Editing an antibody against UPF0235 protein PHYC_00825

An arginine in a helix near the target's C-terminus stood out in the starting complex, touched by both the antibody's heavy chain (HC) and its light chain (LC). The target was UPF0235 protein PHYC_00825 from Phycisphaerae, possibly one domain of it, and the binder was an antibody Fv. All structures and binding outcomes here were computed, and none came from an assay.

Target sequence: MRVKIEEEAKSRGSPPACRLSVKVVPGSRKSQIVGVLGDRLKIKVAAPPEDGRANRAMCELLAGALGISSRGVSVIAGLTHPEKTVRVEGLTGPQVRTRLGV

Starting antibody: VH: QVQLLQGGAGLLKPSETLSLTCAVYGGSFSGYAWSWIRQPPGKGLEWIGEIFSNGYTNYNPSLESRISISVDTSKNQVFLRVRFVTAADTAVYFCSGSDISGDLPRSFGIWGQGTMVTVSS VL: DIVMTQSPLSLPVTPGEPASISCRSSQSFLDGVPSNNLVWYLQKPGQAPHLLIYLASTRASGVPGRFSGSGSGTDFTLKISRVEVEDVGVYYCMQHFLGIFTFGQGTKLEIK

Modelled complex:
């Protein structure tokens, strides 16, 4: 099963955006993308869950792997749940897929 | 069209810092992610890491603690630093580009000529 | 944590005969979906590697038709239908997964 990446409907003149399904898994001294679980990208995050720190750390990790600004990566669903939807601005779904190798 | 020209010091003593450069000519610098790839004498290829034009990096986890890759977008140059070298870092070092401007699969389509780096034992 | 395993590591061939090189990905078995973006390179003596095949089976521009790639999942094959002297060198497979590029060990193709 491939990682779920859904493109947002395009508006005239707007940059592309897509939605990436992720699963945050517990416990690591180091944040890293660790694999695929079903249709979700599996990510370990070193930051504690409080005050959105884990979500920010995950978004920074994804932005780095994608080669884009972290301002273009945000959690849009599952803010307090390990299964999350992450919005990626400025890349098409195929670009996200190729940059992550998924 | 795109051409890569490598430079930097080729002979080092243990514990020194390896510094290499890769100058990019004849193409879009931001349309590629730039990688360093090394090959010890008589051995296979090892990917070291990549950098995007915005400065974001991905490193080989086995080398990450000693590696720094950077860019100077005003000069279209990519740099590799490897700290605390040992004889195990003796290799030919290549810079290479992977087109990221579209949605093509990641592959290394352009390569520098290679720089032989020898770390004395 | 991917290991790319090539077989054979040394491949002596008579010109005009076929050659076949295998590449197997150890891609993590923690529910990972293997990518079909398997890439092949040839490194001729004294040169940098150059791209032969991407997406497991698509020839790069300028690559002769005698080269073909196949496979999916974790098992991939590069074939040369009729080896020519200019085909000597070391062949590498590569896979990109989760931001990491991993090469196989290489297969040295030599003329007998």
């Amino acid at each position: 099963m491939r990682v779920k990446i859904e493109e947002e409907a395009k508006s005239r003149g707007s940059p592309p955006a897509c939605r990436l399904s992720v699963k945050v898994v517990p416990g690591s001294r180091k944040s890293q993308i660790v694999g695929v679980l079903g249709d979700r990208l599996k990510i370990k995050v070193a930051a504690p869950p409080e005050d959105g720190r884990a979500n920010r750390a995950m978004c920074e990790l994804l932005a780095g792997a994608l080669g884009i600004s972290s301002r273009g990566v945000s959690v849009i669903a599952g803010l307090t749940h390990p299964e999350k939807t992450v919005r990626v601005e400025g890349l098409t779904g195929p670009q996200v897929r190729t940059r992550l190798g998924v | 069209q795109v051409q890569l020209l490598q430079g930097g010091a080729g002979l080092l003593k243990p514990s020194e810092t390896l510094s290499l450069t890769c100058a990019v000519y004849g193409g879009s610098f931001s349309g590629y992610a730039w990688s360093w790839i090394r090959q010890p004498p008589g051995k296979g290829l090892e990917w070291i890491g990549e950098i995007f034009s915005n400065g974001y990096t991905n490193y080989n986890p086995s080398l990450e603690s000693r590696i720094s890759i950077s860019v100077d977008t005003s000069k279209n140059q990519v740099f590799l630093r490897v700290r605390f070298v040992t004889a195990a870092d003796t290799a030919v070092y290549f810079c290479s580009g992977s087109d990221i401007s579209g949605d093509l699969p990641r592959s290394f389509g352009i390569w520098g000529q290679g720089t032989m780096v020898t770390v004395s034992s | 944590d991917i290991v790319m395993t090539q077989s054979p590591l040394s491949l002596p061939v008579t010109p005009g005969e076929p050659a076949s090189i295998s590449c197997r990905s150890s891609q993590s078995f923690l529910d990972g979906v293997p990518s079909n973006n398997l890439v092949w390179y040839l490194q001729k003596p004294g040169q940098a590697p150059h791209l032969l095949i991407y997406l497991a089976s698509t020839r790069a521009s300028g690559v002769p038709g005698r080269f073909s790639g196949s496979g999916s999942g974790t098992d991939f094959t590069l074939k040369i239908s009729r080896v020519e002297v200019e085909d000597v060198g070391v062949y590498y497979c590569m896979q990109h997964f989760l931001g990491i590029f991993t090469f196989g060990q290489g297969t040295k193709l030599e003329i007998k």

Residues are numbered sequentially along each chain, not by an antibody scheme. Each variant was compared with the parent sequence, meaning the best design up to that point.

1. HC Pro105→Leu pushed predicted binding sharply downward. Proline and leucine alike only grazed target Thr98, so the contacts did not explain the loss. Because proline restricts the backbone, it may have helped to hold CDR-H3 in shape.

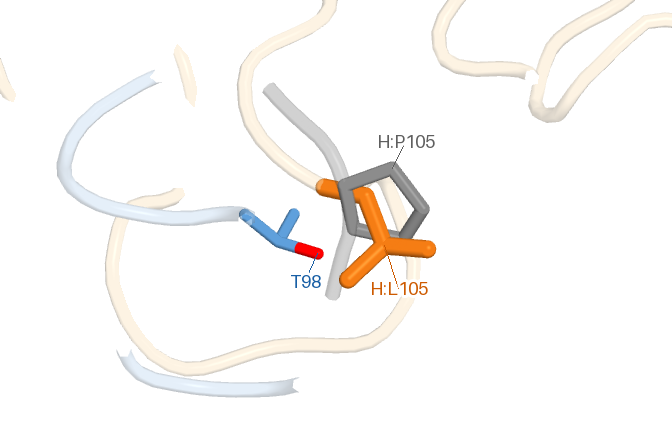
HC Pro105→Leu near target Thr98, with the old binder laid onto the new pose, the old side chain in gray, the new in orange and the target in blue. Throughout, dashed lines are the polar contacts of just the one model drawn; the text follows the consensus of the predictions, so the two can differ.

2. For the modelled complex, LC His96→Asn was an affinity-reducing change. The CDR-L3 histidine had rested against target Arg99 and Gly101, whereas asparagine only brushed the stretch from Thr98 to Gly101. The smaller amide probably could not fill the space occupied by the ring.

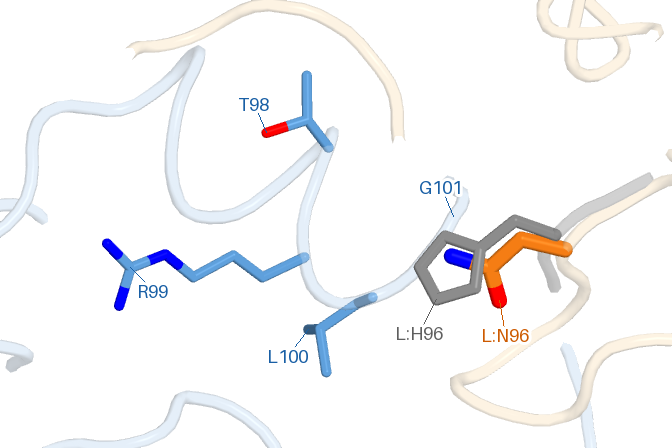
LC His96→Asn beside target Thr98, Arg99, Leu100 and Gly101.

3. The LC Leu98→Glu variant's predicted grip on the target was far looser than before. This CDR-L3 leucine had lain against target strand residues Ile33 and Gly35, its backbone hydrogen-bonded to that of target Leu100. The variant could not be placed reliably, leaving its contacts unknown. A plausible cause was the cost of burying a charge against a nonpolar patch.

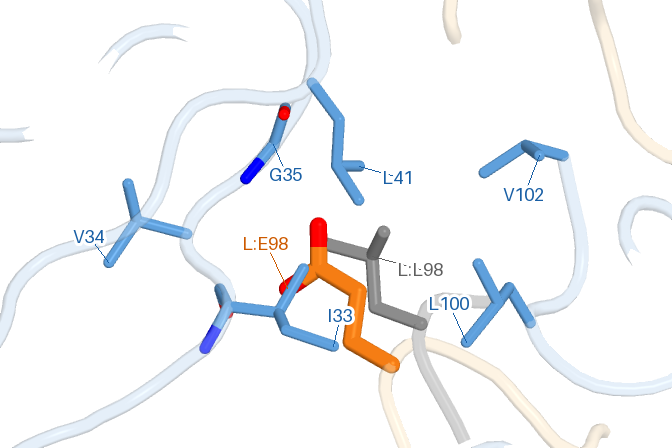
LC Leu98→Glu with target Ile33, Val34, Gly35 and Leu100.

4. Computed binding after HC Phe52→Tyr was stronger. The CDR-H2 ring kept its contacts with target Leu66 and Gly67, and the residue now also met Arg99 and hydrogen-bonded to the backbone of Ala65. Tyrosine differs from phenylalanine only by a hydroxyl, which apparently found a polar partner at no cost to packing. This variant became the parent sequence.

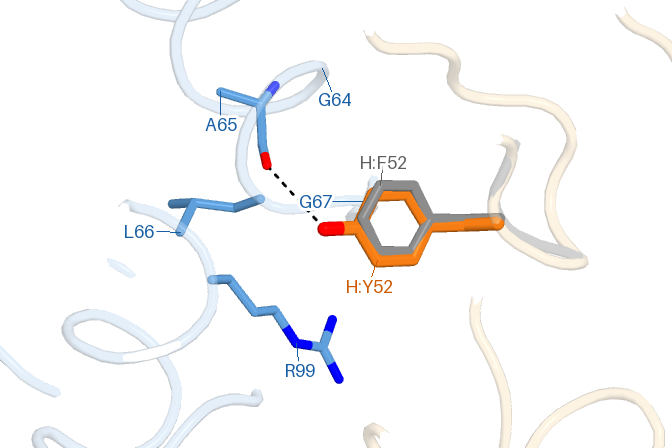
HC Phe52→Tyr with target Ala65, Leu66, Gly67 and Arg99.

5. After HC Ile100→Tyr, the antibody was expected to bind much more loosely. Both CDR-H3 residues leaned on target Arg99, and tyrosine also made a backbone hydrogen bond to it. Elsewhere, LC His96 gained contact with target Leu100, while LC Val33 lost target Met1. These shifts did not account for so large a decline, though the bulkier ring may have strained the loop.

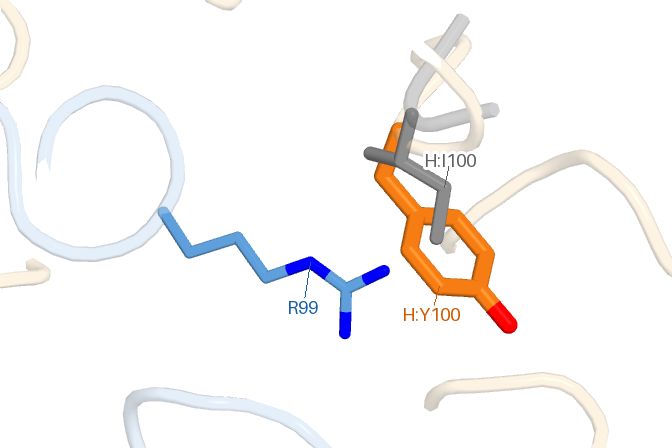
HC Ile100→Tyr beside target Arg99.

6. In the HC Asn54→His variant, the predicted interaction was greatly weakened. Asparagine in CDR-H2 had hydrogen-bonded to the backbone of target Gly67, whereas histidine merely sat against that residue. A contact gained between HC Arg106 and target Thr98 did not compensate, suggesting that a well-placed hydrogen bond mattered more here than added surface.

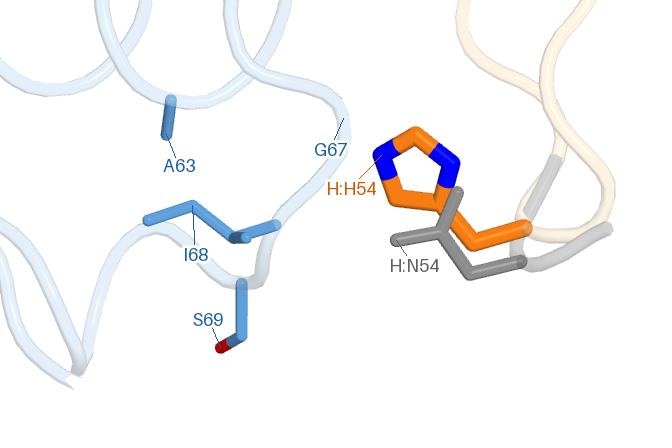
HC Asn54→His near target Ala63, Gly67, Ile68 and Ser69.

7. HC Tyr56→His + HC Gly102→Glu pushed modelled binding downward. Tyrosine had covered target Ala63, Gly64 and Ile68; histidine lay against Gly67 and Ile68 and hydrogen-bonded to the latter's backbone. In CDR-H3, glycine had skimmed target Gln95, and glutamate found no lasting partner. Since the edits came together, neither could be blamed alone.

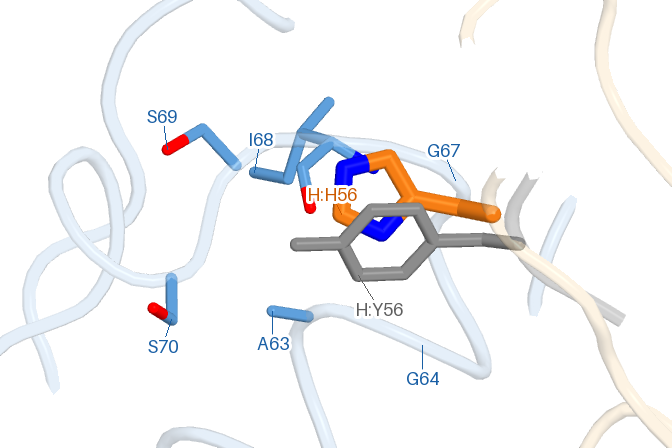
HC Tyr56→His with target Ala63, Gly64, Gly67 and Ile68.

8. For the computed complex, HC Asn54→Gln + LC Leu98→Tyr was a strongly affinity-reducing change. Glutamine, a methylene longer than asparagine, lost the hydrogen bond to target Gly67. Tyrosine kept target Ile33, Gly35 and the backbone bond to Leu100, and exchanged Val34 for Val36, Leu41 and Val102. Meanwhile, HC Tyr52 lost its bond to target Ala65, and HC Tyr56 its contact with target Gly64. Disruption of CDR-H2 probably outweighed the broader LC contact, although either edit could have caused it.

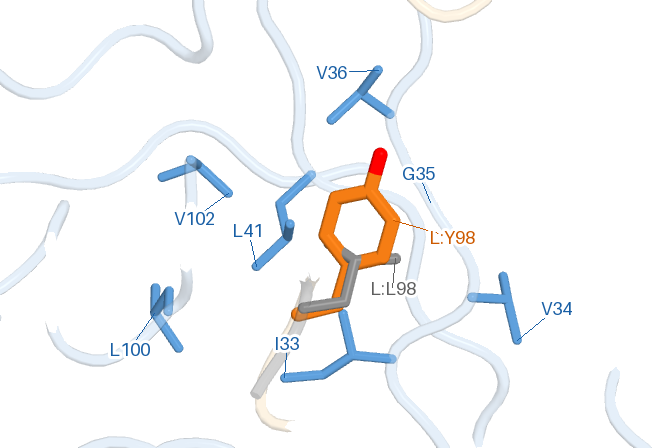
LC Leu98→Tyr with target Ile33 through Val36, Leu41, Leu100 and Val102.

9. The HC Tyr56→Asn variant's predicted grip was tighter than before. Where the ring had simply rested on target Ala63, Gly64 and Ile68, asparagine hydrogen-bonded to the backbones of Ala63 and Ile68 while touching Gly64 and Gly67. LC Val33 also traded target Met1 for Gly101. A helix ending in a loop often exposes backbone groups, and a short amide, able both to donate and to accept hydrogen bonds, seemed well suited to them. The edit was carried forward.

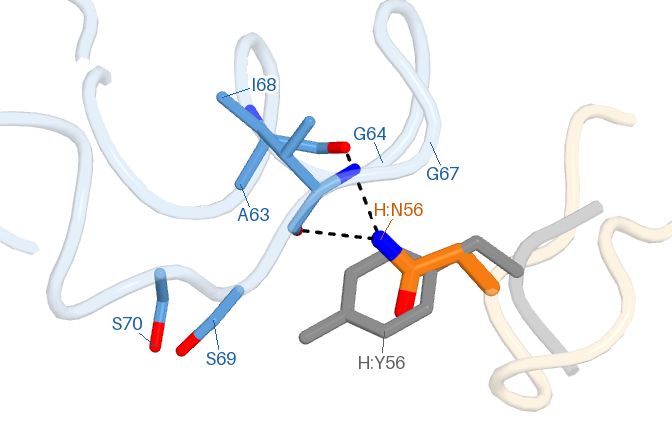
HC Tyr56→Asn with target Ala63, Gly64, Gly67 and Ile68.

10. Predicted binding after LC Val33→Phe was about the same. The CDR-L1 valine had touched target Gly101 and Val102, while phenylalanine made no consistent contact. Valine's contacts with the target's tail therefore seemed to contribute little. The parent sequence was retained.

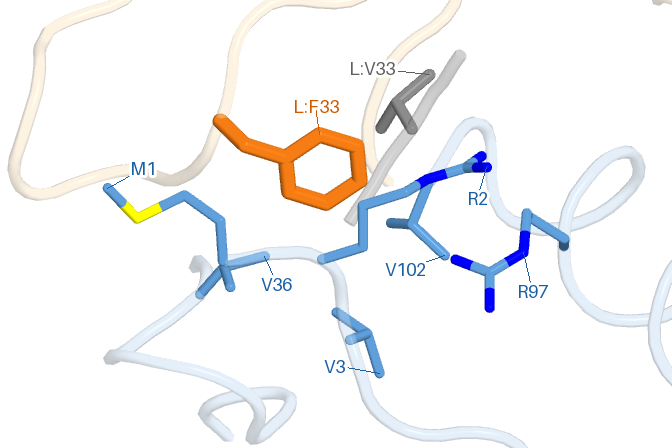
LC Val33→Phe near target Met1, Arg2, Val36 and Val102, with the old binder laid onto the new pose.

11. After HC Asp103→Glu + LC Gly32→Asp, the antibody was expected to bind more tightly. Glutamate kept the CDR-H3 contact with target Pro94 and added a hydrogen bond to Thr92. The LC glycine had grazed target Met1, Arg2 and Val102, whereas aspartate grazed only Arg2, and LC Val33 lost target Gly101. Glutamate's longer reach may have helped, as might a negative charge near target Arg2, but neither edit was tried alone. Both entered the parent sequence.

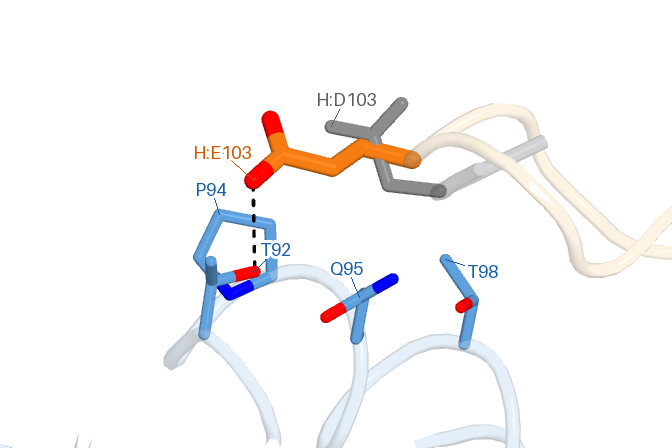
HC Asp103→Glu with target Thr92, Pro94, Gln95 and Thr98.

12. In the HC Ser101→Gly + LC Phe29→Leu variant, the modelled interaction was severely weakened. Serine had scarcely reached target Gln95, while the CDR-L1 phenylalanine had pressed against target Val36. No dependable arrangement emerged for the new complex. Glycine may have loosened CDR-H3, or leucine may have replaced the ring poorly, and the two effects could not be separated.

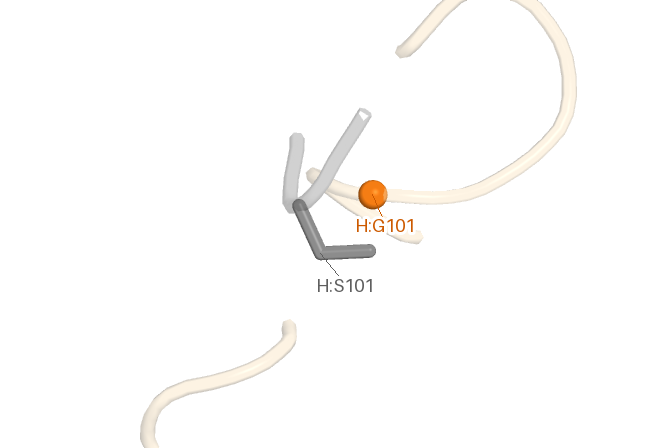
HC Ser101→Gly, with the variant laid onto the earlier design's pose and no target residue close enough to draw.

13. LC Leu98→Ile moved predicted binding essentially nowhere. Like leucine, isoleucine lay against target Ile33, Val34 and Gly35 and made the backbone hydrogen bond with Leu100. Together with the glutamate result, this suggested that the patch preferred a nonpolar side chain but tolerated different branching. Leucine stayed in the parent sequence.

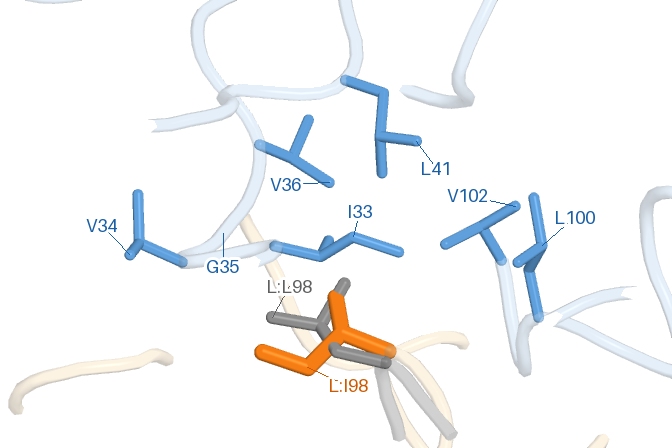
LC Leu98→Ile with target Ile33, Val34, Gly35 and Leu100.

14. For the predicted complex, HC Tyr52→Leu reduced affinity greatly. Leucine only brushed target Gly64 and Ala65, giving up the hydrogen bond to Ala65 and the packing against Leu66, Gly67 and Arg99. Nearby, HC Asn56 lost its bonds to target Ala63 and Ile68 and its contact with Gly67. HC Asn54 gained packing against target Gly67, and HC Glu103 and Leu104 gained backbone hydrogen bonds to target Thr98, but these did not make up the loss. Tyrosine thus appeared to support its neighbour's contacts as well as its own.

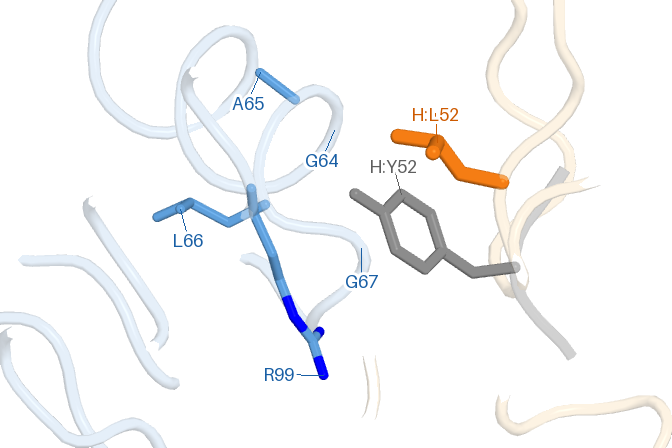
HC Tyr52→Leu with target Gly64 through Gly67 and Arg99.

15. The HC Asn58→Leu + HC Leu104→His variant's computed grip was far looser than before. Asparagine had hydrogen-bonded to the backbone of target Ala65, and the CDR-H3 leucine had lightly touched target Thr98. The variant's position on the target was uncertain. A leucine side chain cannot replace an amide's hydrogen bond, which offered one explanation, but the histidine may also have contributed.

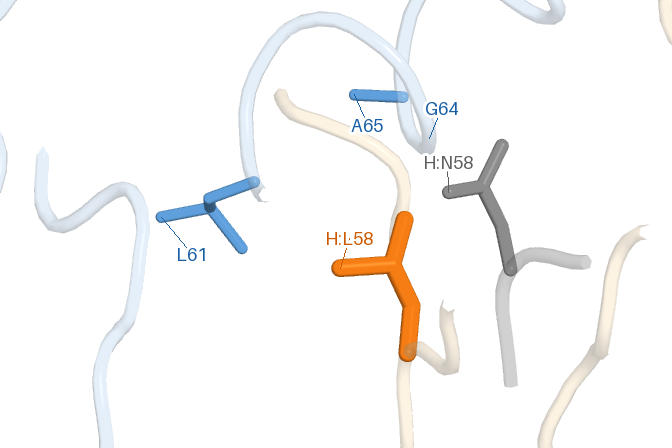
HC Asn58→Leu near target Leu61, Gly64 and Ala65.

The best design overall was variant 11, which carried HC Phe52→Tyr + HC Tyr56→Asn + HC Asp103→Glu + LC Gly32→Asp. It was predicted to bind far better than the starting antibody, and its interface was modelled with confidence.

Final antibody: VH: QVQLLQGGAGLLKPSETLSLTCAVYGGSFSGYAWSWIRQPPGKGLEWIGEIYSNGNTNYNPSLESRISISVDTSKNQVFLRVRFVTAADTAVYFCSGSDISGELPRSFGIWGQGTMVTVSS VL: DIVMTQSPLSLPVTPGEPASISCRSSQSFLDDVPSNNLVWYLQKPGQAPHLLIYLASTRASGVPGRFSGSGSGTDFTLKISRVEVEDVGVYYCMQHFLGIFTFGQGTKLEIK

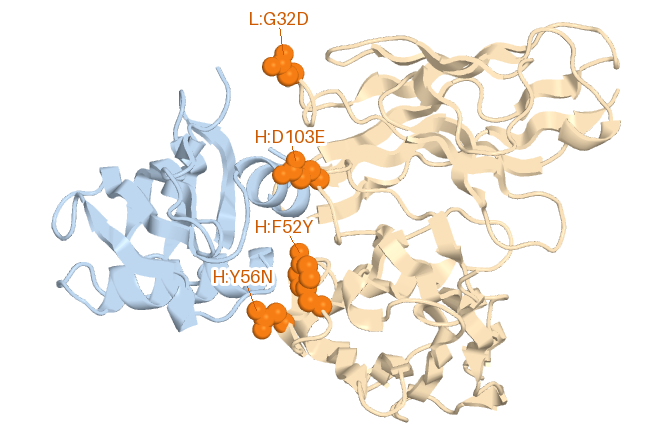
The whole final complex, with the target in pale blue, the antibody in pale orange and the side chains that differ from the start as orange spheres.

Along target Ala63 to Ile68, the predictions favored side chains that hydrogen-bond to exposed backbone: tyrosine at HC 52, which also reached target Arg99, and asparagines at HC 54, 56 and, less certainly, 58. Against target Ile33 to Val36, they favored nonpolar packing, with leucine or isoleucine at LC 98 and the retained LC Phe29 and Phe97. Around target Arg99, they favored keeping HC Ile100 and LC His96, with HC Pro105 possibly shaping CDR-H3. HC Glu103 and LC Asp32 were supported as a pair.

The predictions argued against a negative charge at LC 98, tyrosine at HC 100, histidine at HC 54, and giving up the rings at HC 52, HC 105 or LC 96. Added bulk alone was not rewarded; the gains came with new hydrogen bonds that left most of the surrounding packing intact.